The starting design was a 67-residue minibinder that lay along a strand edge of its target, a carbohydrate-binding protein from Actinomycetes.

Target sequence: MSQATVATNHTGFTGTGFVDYTNVAGSYVQFSVPVSAAGTYTLKFRYANGSTADRPMAISVNGGTPVTVSFPPTANWDTWATASITVSLTAGTDTVRATATGAAGGPNLDSLDVS

Starting binder: LRVNPTFVELPVADERGRLYRVRVELKPDGRRDAEVLNPRPGMDAEALFERAAARSPTFARLYYGLQ

Predicted complex (target, then binder):
């Protein structure tokens, strides 16, 4: 059974302090990327960043060494841009993880184009 | 090849400041599994998932079944 229900938005407050949830590192988004052949591929992340500051993410493939990619501001949260990186992928399904590294969290990621 | 996210995990705090890690995953068969990784007695899992969705549009898309 899905737990997807529409409910009144709750703001997280603390009885022990004022934790800014965007300051807690470690949020991430994953993509499953099927490729037919091992090789070098370009990953293009479609994103929005309506804030006024860069929201960098660490990009790792199959749990490997992450590479930090910049996601600079877009004009607003309805404006989309592309951030790109070149990676090596193996044949089969590769896992690409994007982890927010900044205190403000990450950009809004829509999709990943692999070419 | 274009792919959409299938997995989101992030930390959220409840109203008392207790920190949880929550995830949502779109399974290959189309099911969406939402889970609190460090559950505690008396927690309100649904409120934690809604908080996660408020902080992460990608989490919201998977959790509510939006595209």
């Amino acid at each position: 059974m899905s737990q997807a229900t529409v409910a009144t938005n709750h703001t997280g407050f603390t009885g022990t302090g004022f934790v800014d949830y965007t300051n807690v590192a470690g949020s991430y988004v994953q993509f499953s990327v099927p490729v037919s052949a091992a090789g070098t591929y370009t990953l293009k992340f479609r994103y929005a960043n309506g804030s006024t500051a860069d929201r960098p993410m660490a990009i790792s493939v199959n749990g490997g060494t992450p590479v930090t990619v910049s996601f600079p501001p877009t004009a607003n949260w309805d404006t989309w841009a592309t951030a790109s990186i070149t990676v090596s992928l193996t044949a089969g399904t590769d896992t690409v993880r994007a982890t927010a590294t900044g205190a403000a969290g990450g950009p809004n990621l829509d999709s990943l184009d692999v070419s | 090849l274009r792919v959409n996210p299938t997995f989101v995990e992030l930390p959220v705090a409840d109203e008392r400041g207790r920190l949880y890690r929550v995830r949502v995953e779109l399974k290959p068969d189309g099911r969406r599994d939402a889970e609190v990784l460090n559950p505690r007695p008396g927690m309100d899992a649904e409120a934690l998932f809604e908080r996660a969705a408020a902080r992460s549009p990608t989490f919201a898309r998977l959790y509510y079944g939006l595209q």

The binder's first strand made backbone hydrogen bonds from L1 and V3 to target V114 and L112. Its second paired with target Q30 and Y28 through T6, F7 and E9, and between the two, P5 rested on target V29 and F31. From the second helix, T58 reached target V29 and L109, and R61 formed a salt bridge with target D110. Residues below are the binder's unless marked as the target's. All structures and binding effects are model predictions, and experiments might show otherwise.

R16F+E46S left predicted binding essentially unchanged. Loop residue R16 had only grazed target G15 and T16, and phenylalanine found no lasting partner as the pose shifted. Position 46, in the first helix, stayed off the interface, and the starting design remained the current lead.

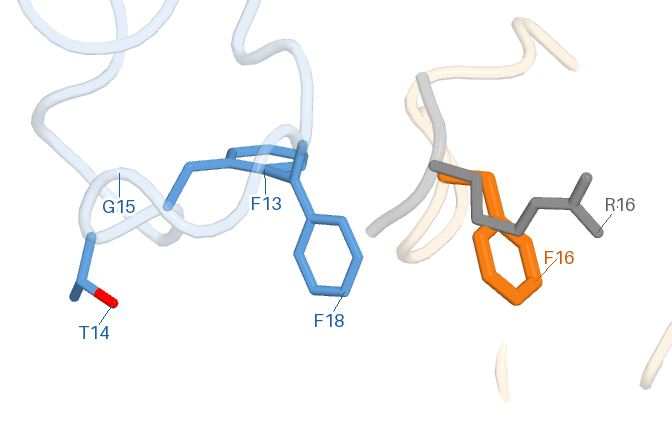
R16F near target F13, T14, G15 and F18, with the old side chain gray, the new one orange and target residues blue. Here and below, any dashes link polar atoms that lie close in one sampled model; the text follows the consensus of the predictions, so the two can differ.

E9S+A13P was predicted to bind about as well as the current lead. Serine kept the backbone pairing and packing with target Y28 but gave up glutamate's additional hydrogen bond. Further along the second strand, proline lost alanine's contact with target Y21, and the binder shifted.

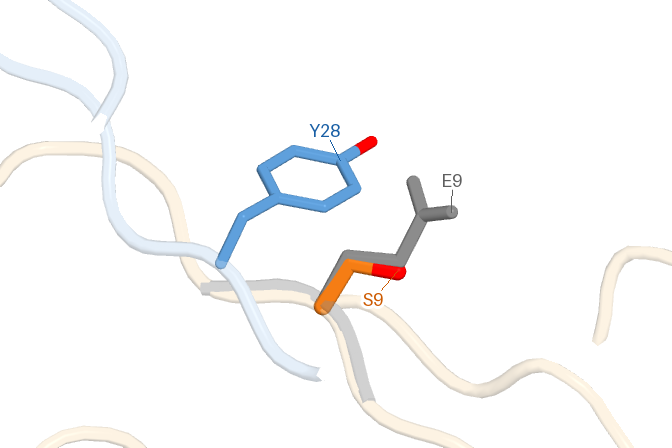
E9S beside target Y28, with the old binder laid onto the new pose.

With E15I+R55K, predicted binding was about the same. Loop residue E15 had been marginal, but R55 in the first helix had packed against target Y21 and hydrogen-bonded to its backbone. Neither replacement held a contact. N38 met target Y21 in the shifted pose, perhaps compensating.

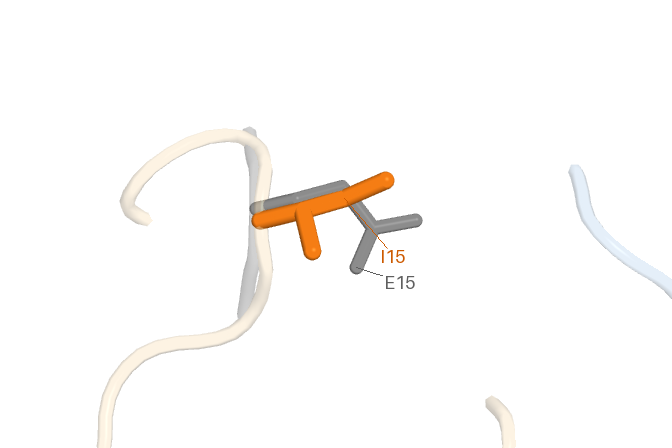
E15I, with the old binder laid onto the new pose and no target residue close enough to draw.

R16T+E50Q made little difference to predicted binding. Threonine lay clear of the target, while Q50 in the first helix brushed target T8 and H10. The pose moved, and contacts from V3, R21 and P57 to target L112, G26 and N108, respectively, lapsed without evident cost.

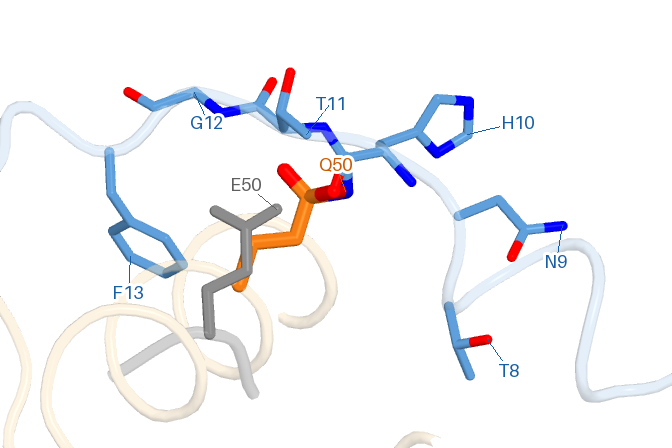
E50Q near target T8, N9, H10, T11, G12 and F13, with the old binder laid onto the new pose.

E9D+R21K was predicted to impair binding. E9 had bonded to target Y28, and R21, in the third strand, to the backbone of target G26. Both changes preserve charge but shorten reach, which may have mattered. The candidate could not be placed reliably, however, so its contacts were uncertain.

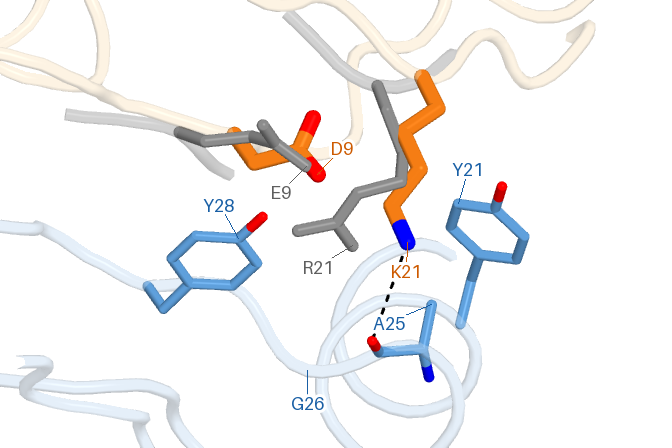
E9D+R21K with target Y21, A25, G26 and Y28.

N4L+E9S was predicted to bind more tightly and became the current lead. In the loop after the first strand, N4 had only skimmed the target, whereas leucine packed against target S111 in a shifted pose. S9 kept the backbone pairing with target Y28. The added packing is a plausible cause, since E9S had brought no gain alongside A13P, but neither change was tried alone.

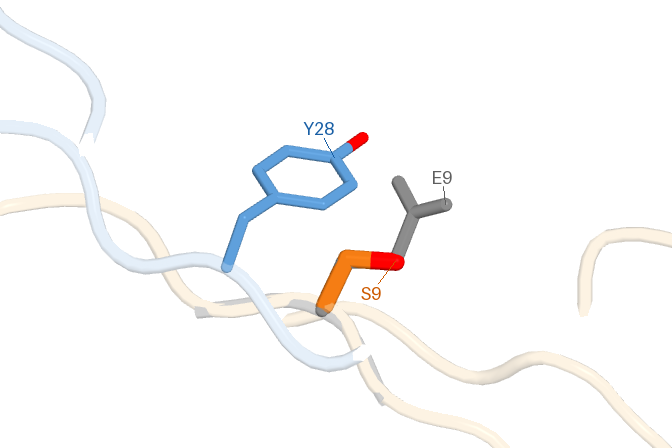
E9S against target Y28, with the old binder superposed on the new pose.

L10F+Y64F sharply reduced predicted binding. L10, in the second strand, had rested on target V24 and S27, while Y64 in the second helix scarcely reached target N9. No dependable pose emerged, leaving it open whether the bulkier ring at 10 or the missing hydroxyl at 64 was responsible.

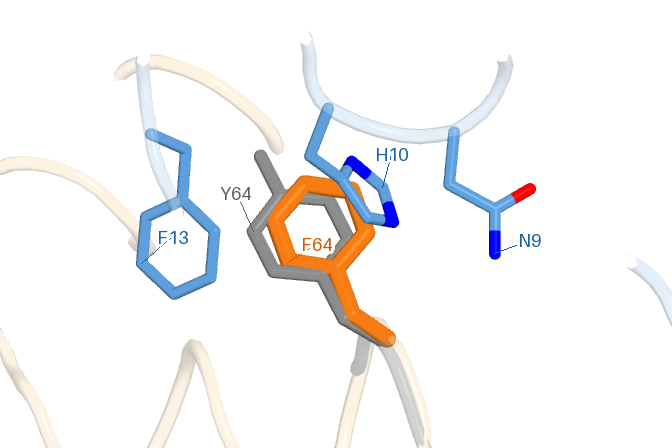
Y64F near target N9, H10 and F13, with the variant laid onto the earlier design's pose.

L1W+T58Y was predicted to bind far more weakly. Tryptophan kept the backbone bond to target V114 and exchanged packing on target P34 for target V33, Y41 and V114. Tyrosine also packed more widely, but lost threonine's hydrogen bond to the backbone of target L109. V3 no longer packed against target L112, suggesting that the large rings disturbed a close fit.

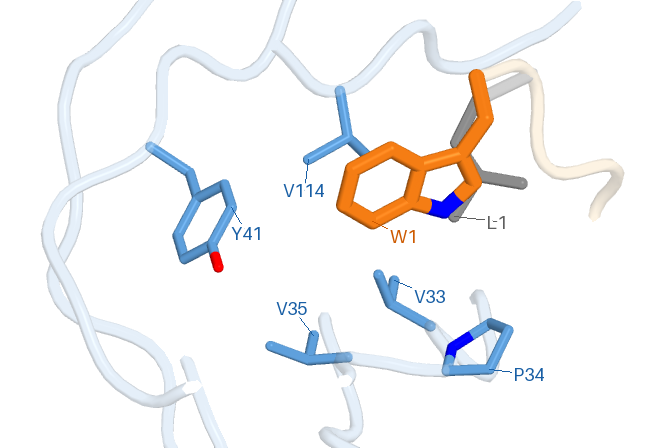
L1W among target V33, P34, V35, Y41 and V114.

For A54F+Y64S, predicted binding was greatly reduced. Position 54 in the first helix had no stable contact either way, and serine lost tyrosine's faint touch on target N9. The pose shifted, costing V3 its packing on target L112 and R61 its bond to the backbone of target D110. The effect may have been indirect, through altered packing of the binder's helices.

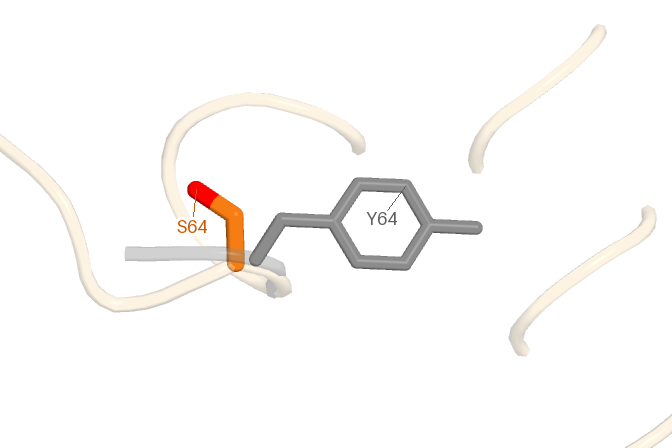
Y64S, with the old binder laid onto the new pose and no target residue near enough to show.

F7E+D33V was predicted to improve binding greatly and was carried forward as the current lead. Glutamate retained phenylalanine's backbone pairing and packing, added hydrogen bonds to target Y28 and Q30, and formed a salt bridge with target R97. In the shifted pose, T6 also bonded to target S32. A carboxylate suits this polar patch and probably explains the gain, although V33, off the interface in the fourth strand, may have contributed through the fold.

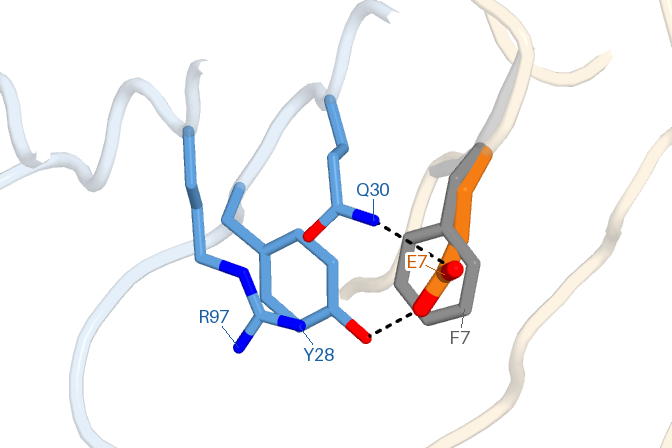
F7E with target Y28, Q30 and R97, the old binder laid onto the new pose.

L19V+P39T had no clear effect on predicted binding. The shorter valine in the third strand lost contact with target V24, and R21 lost its bond to the backbone of target A25. New contacts may have offset this: loop residue T39 met target T8 and H10, and E35 bonded to target N9.

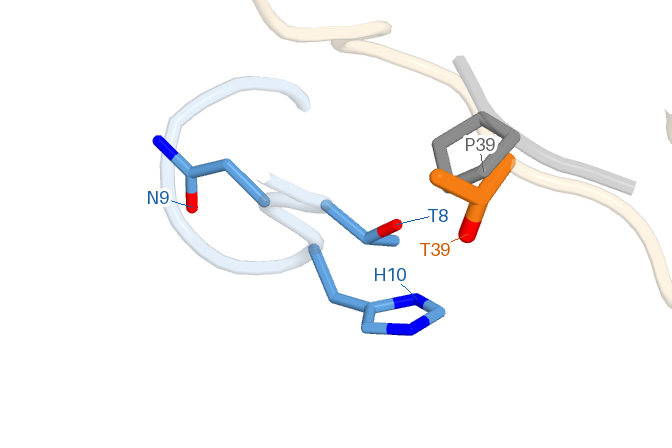
P39T beside target T8, N9 and H10.

E7W+S9V was predicted to impair binding severely. Valine made the same contacts as serine. Tryptophan still packed against target Y28 and Q30, but lost the extra hydrogen bond to target Q30 and the salt bridge to target R97. This supported the inference that the patch prefers glutamate to an aromatic ring.

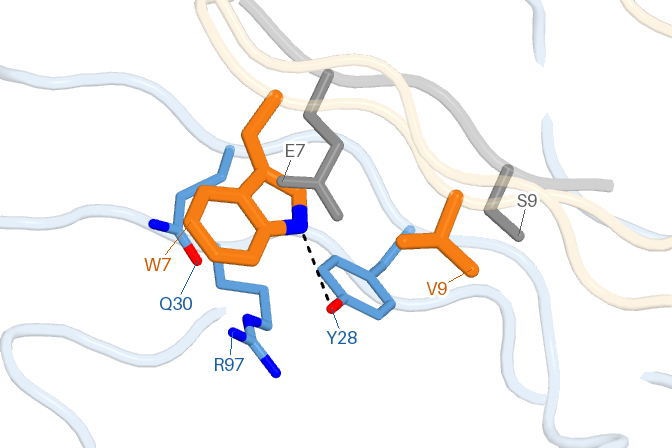
E7W+S9V with target Y28, Q30 and R97.

R40W+R61M reduced predicted binding. Loop residue R40 had lain against target F18, whereas tryptophan only grazed target F13. Methionine, being uncharged, lost R61's salt bridge to target D110, along with the hydrogen bond to that residue's backbone. This candidate alone could not separate the two changes.

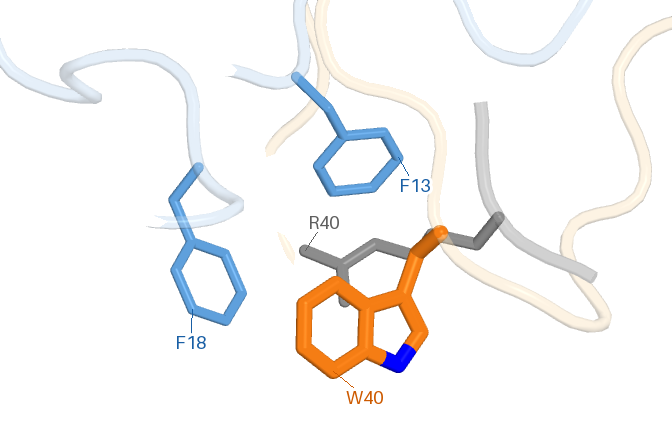
R40W near target F13 and F18.

Predicted binding held steady with V3A+L37P. Alanine kept the backbone bond to target L112 and the packing on target F31, though it no longer packed against target L112. The pose shifted and R2 lost its packing on target D113, while loop position 37 stayed off the interface.

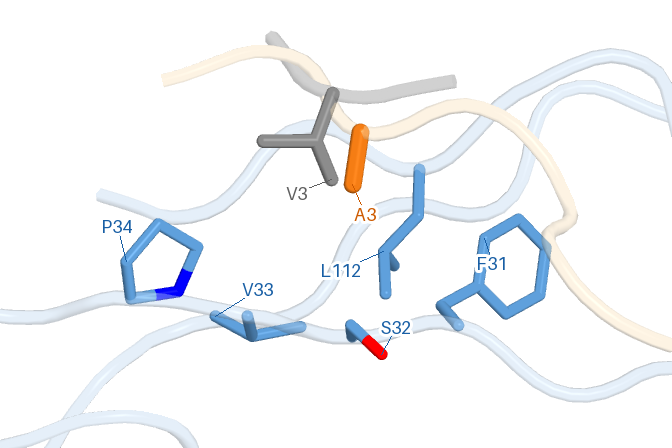
V3A with target F31, S32, V33, P34 and L112.

R23L+E46S was predicted to bind much like the current lead. Either side chain at position 23, in the third strand, only brushed target Y28, and position 46 had no stable contact, so the interface had little to gain or lose.

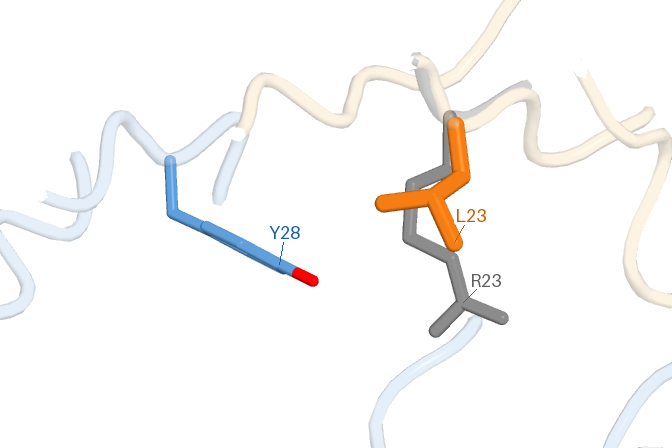
R23L beside target Y28.

R61M+G65E left predicted binding about unchanged. Methionine again gave up arginine's bonds to target D110, though P5 now packed against that residue, and E65 in the terminal loop found no partner. This pointed to R40W as the likelier cause of the loss with R40W+R61M.

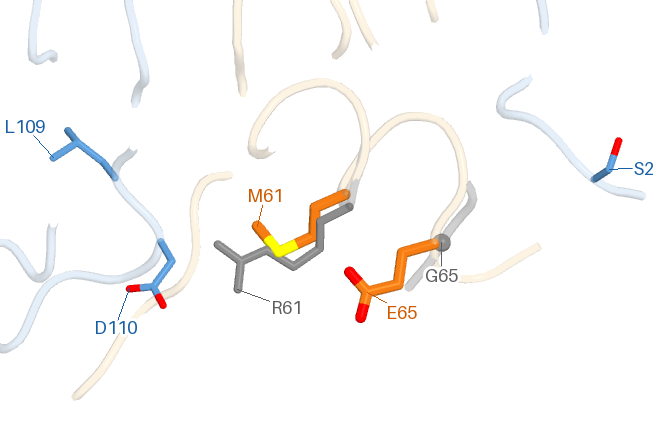
R61M+G65E with target S2, L109 and D110.

With L4R+A34L, predicted binding stayed level. Arginine traded leucine's packing on target S111 for a salt bridge with target D110, and position 34 in the fourth strand remained out of contact. L10 came off target S27, while E7 lost its packing on target Q30 and its salt bridge to target R97. That bridge alone therefore seemed unlikely to explain glutamate's value.

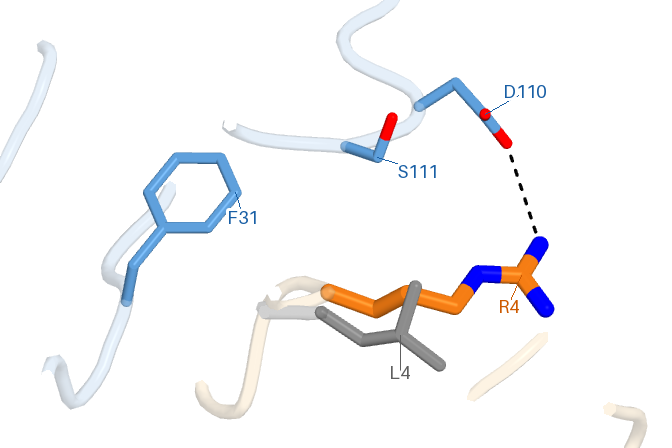
L4R near target F31, D110 and S111.

T6L+L10Q was predicted to bind more weakly. Leucine at 6 kept the backbone pairing but, lacking a hydroxyl, replaced the hydrogen bond to target S32 with simple packing. Glutamine at 10 hardly reached target S27, and E7 lost its salt bridge. Several small losses along the second strand may have added up.

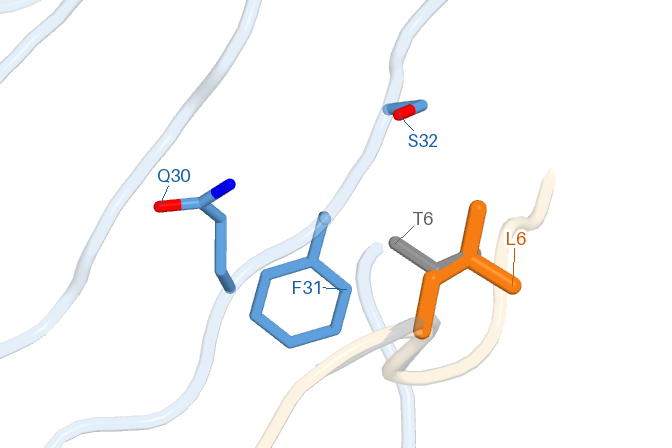
T6L with target Q30, F31 and S32.

R32K+R61V produced no appreciable change in predicted binding. Position 32, in the fourth strand, had no lasting contact before or after. Valine lost the bonds to target D110 and the pose shifted, again suggesting that R61 was dispensable.

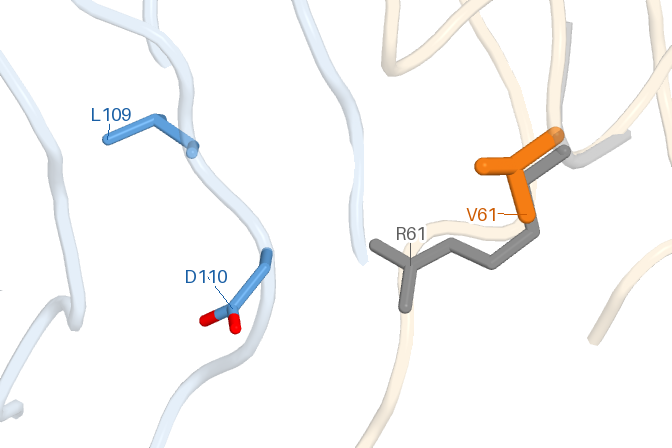
R61V near target L109 and D110.

The best design overall carried N4L+F7E+E9S+D33V. It was predicted to bind far more tightly than the start, with a confidently modelled interface.

Final binder: LRVLPTEVSLPVADERGRLYRVRVELKPDGRRVAEVLNPRPGMDAEALFERAAARSPTFARLYYGLQ

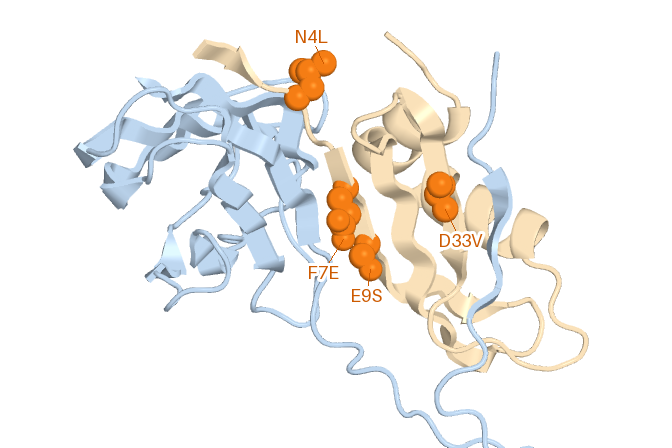
The final complex, with the target pale blue, the binder pale orange and side chains that differ from the start as orange spheres.

The predictions favored a binder whose first two strands paired with target V114, L112, Q30 and Y28, with P5, V8 and T58 covering hydrophobic target V29. On that framework, the clearest preference was for glutamate at 7, facing target Y28, Q30 and R97. The best design also had threonine at 6 to bond with target S32, serine at 9, and leucine at 4, where arginine did about as well. Leucine at 1 and 10, arginine at 40, threonine at 58 and tyrosine at 64 looked worth keeping, though each was changed only as part of a pair. Position 3 tolerated alanine, and position 61 did not need its charge. The changes to avoid were the shortening pair E9D+R21K and new aromatic rings at 1, 7, 10, 40, 54 or 58, each of which appeared in a candidate predicted to bind more weakly.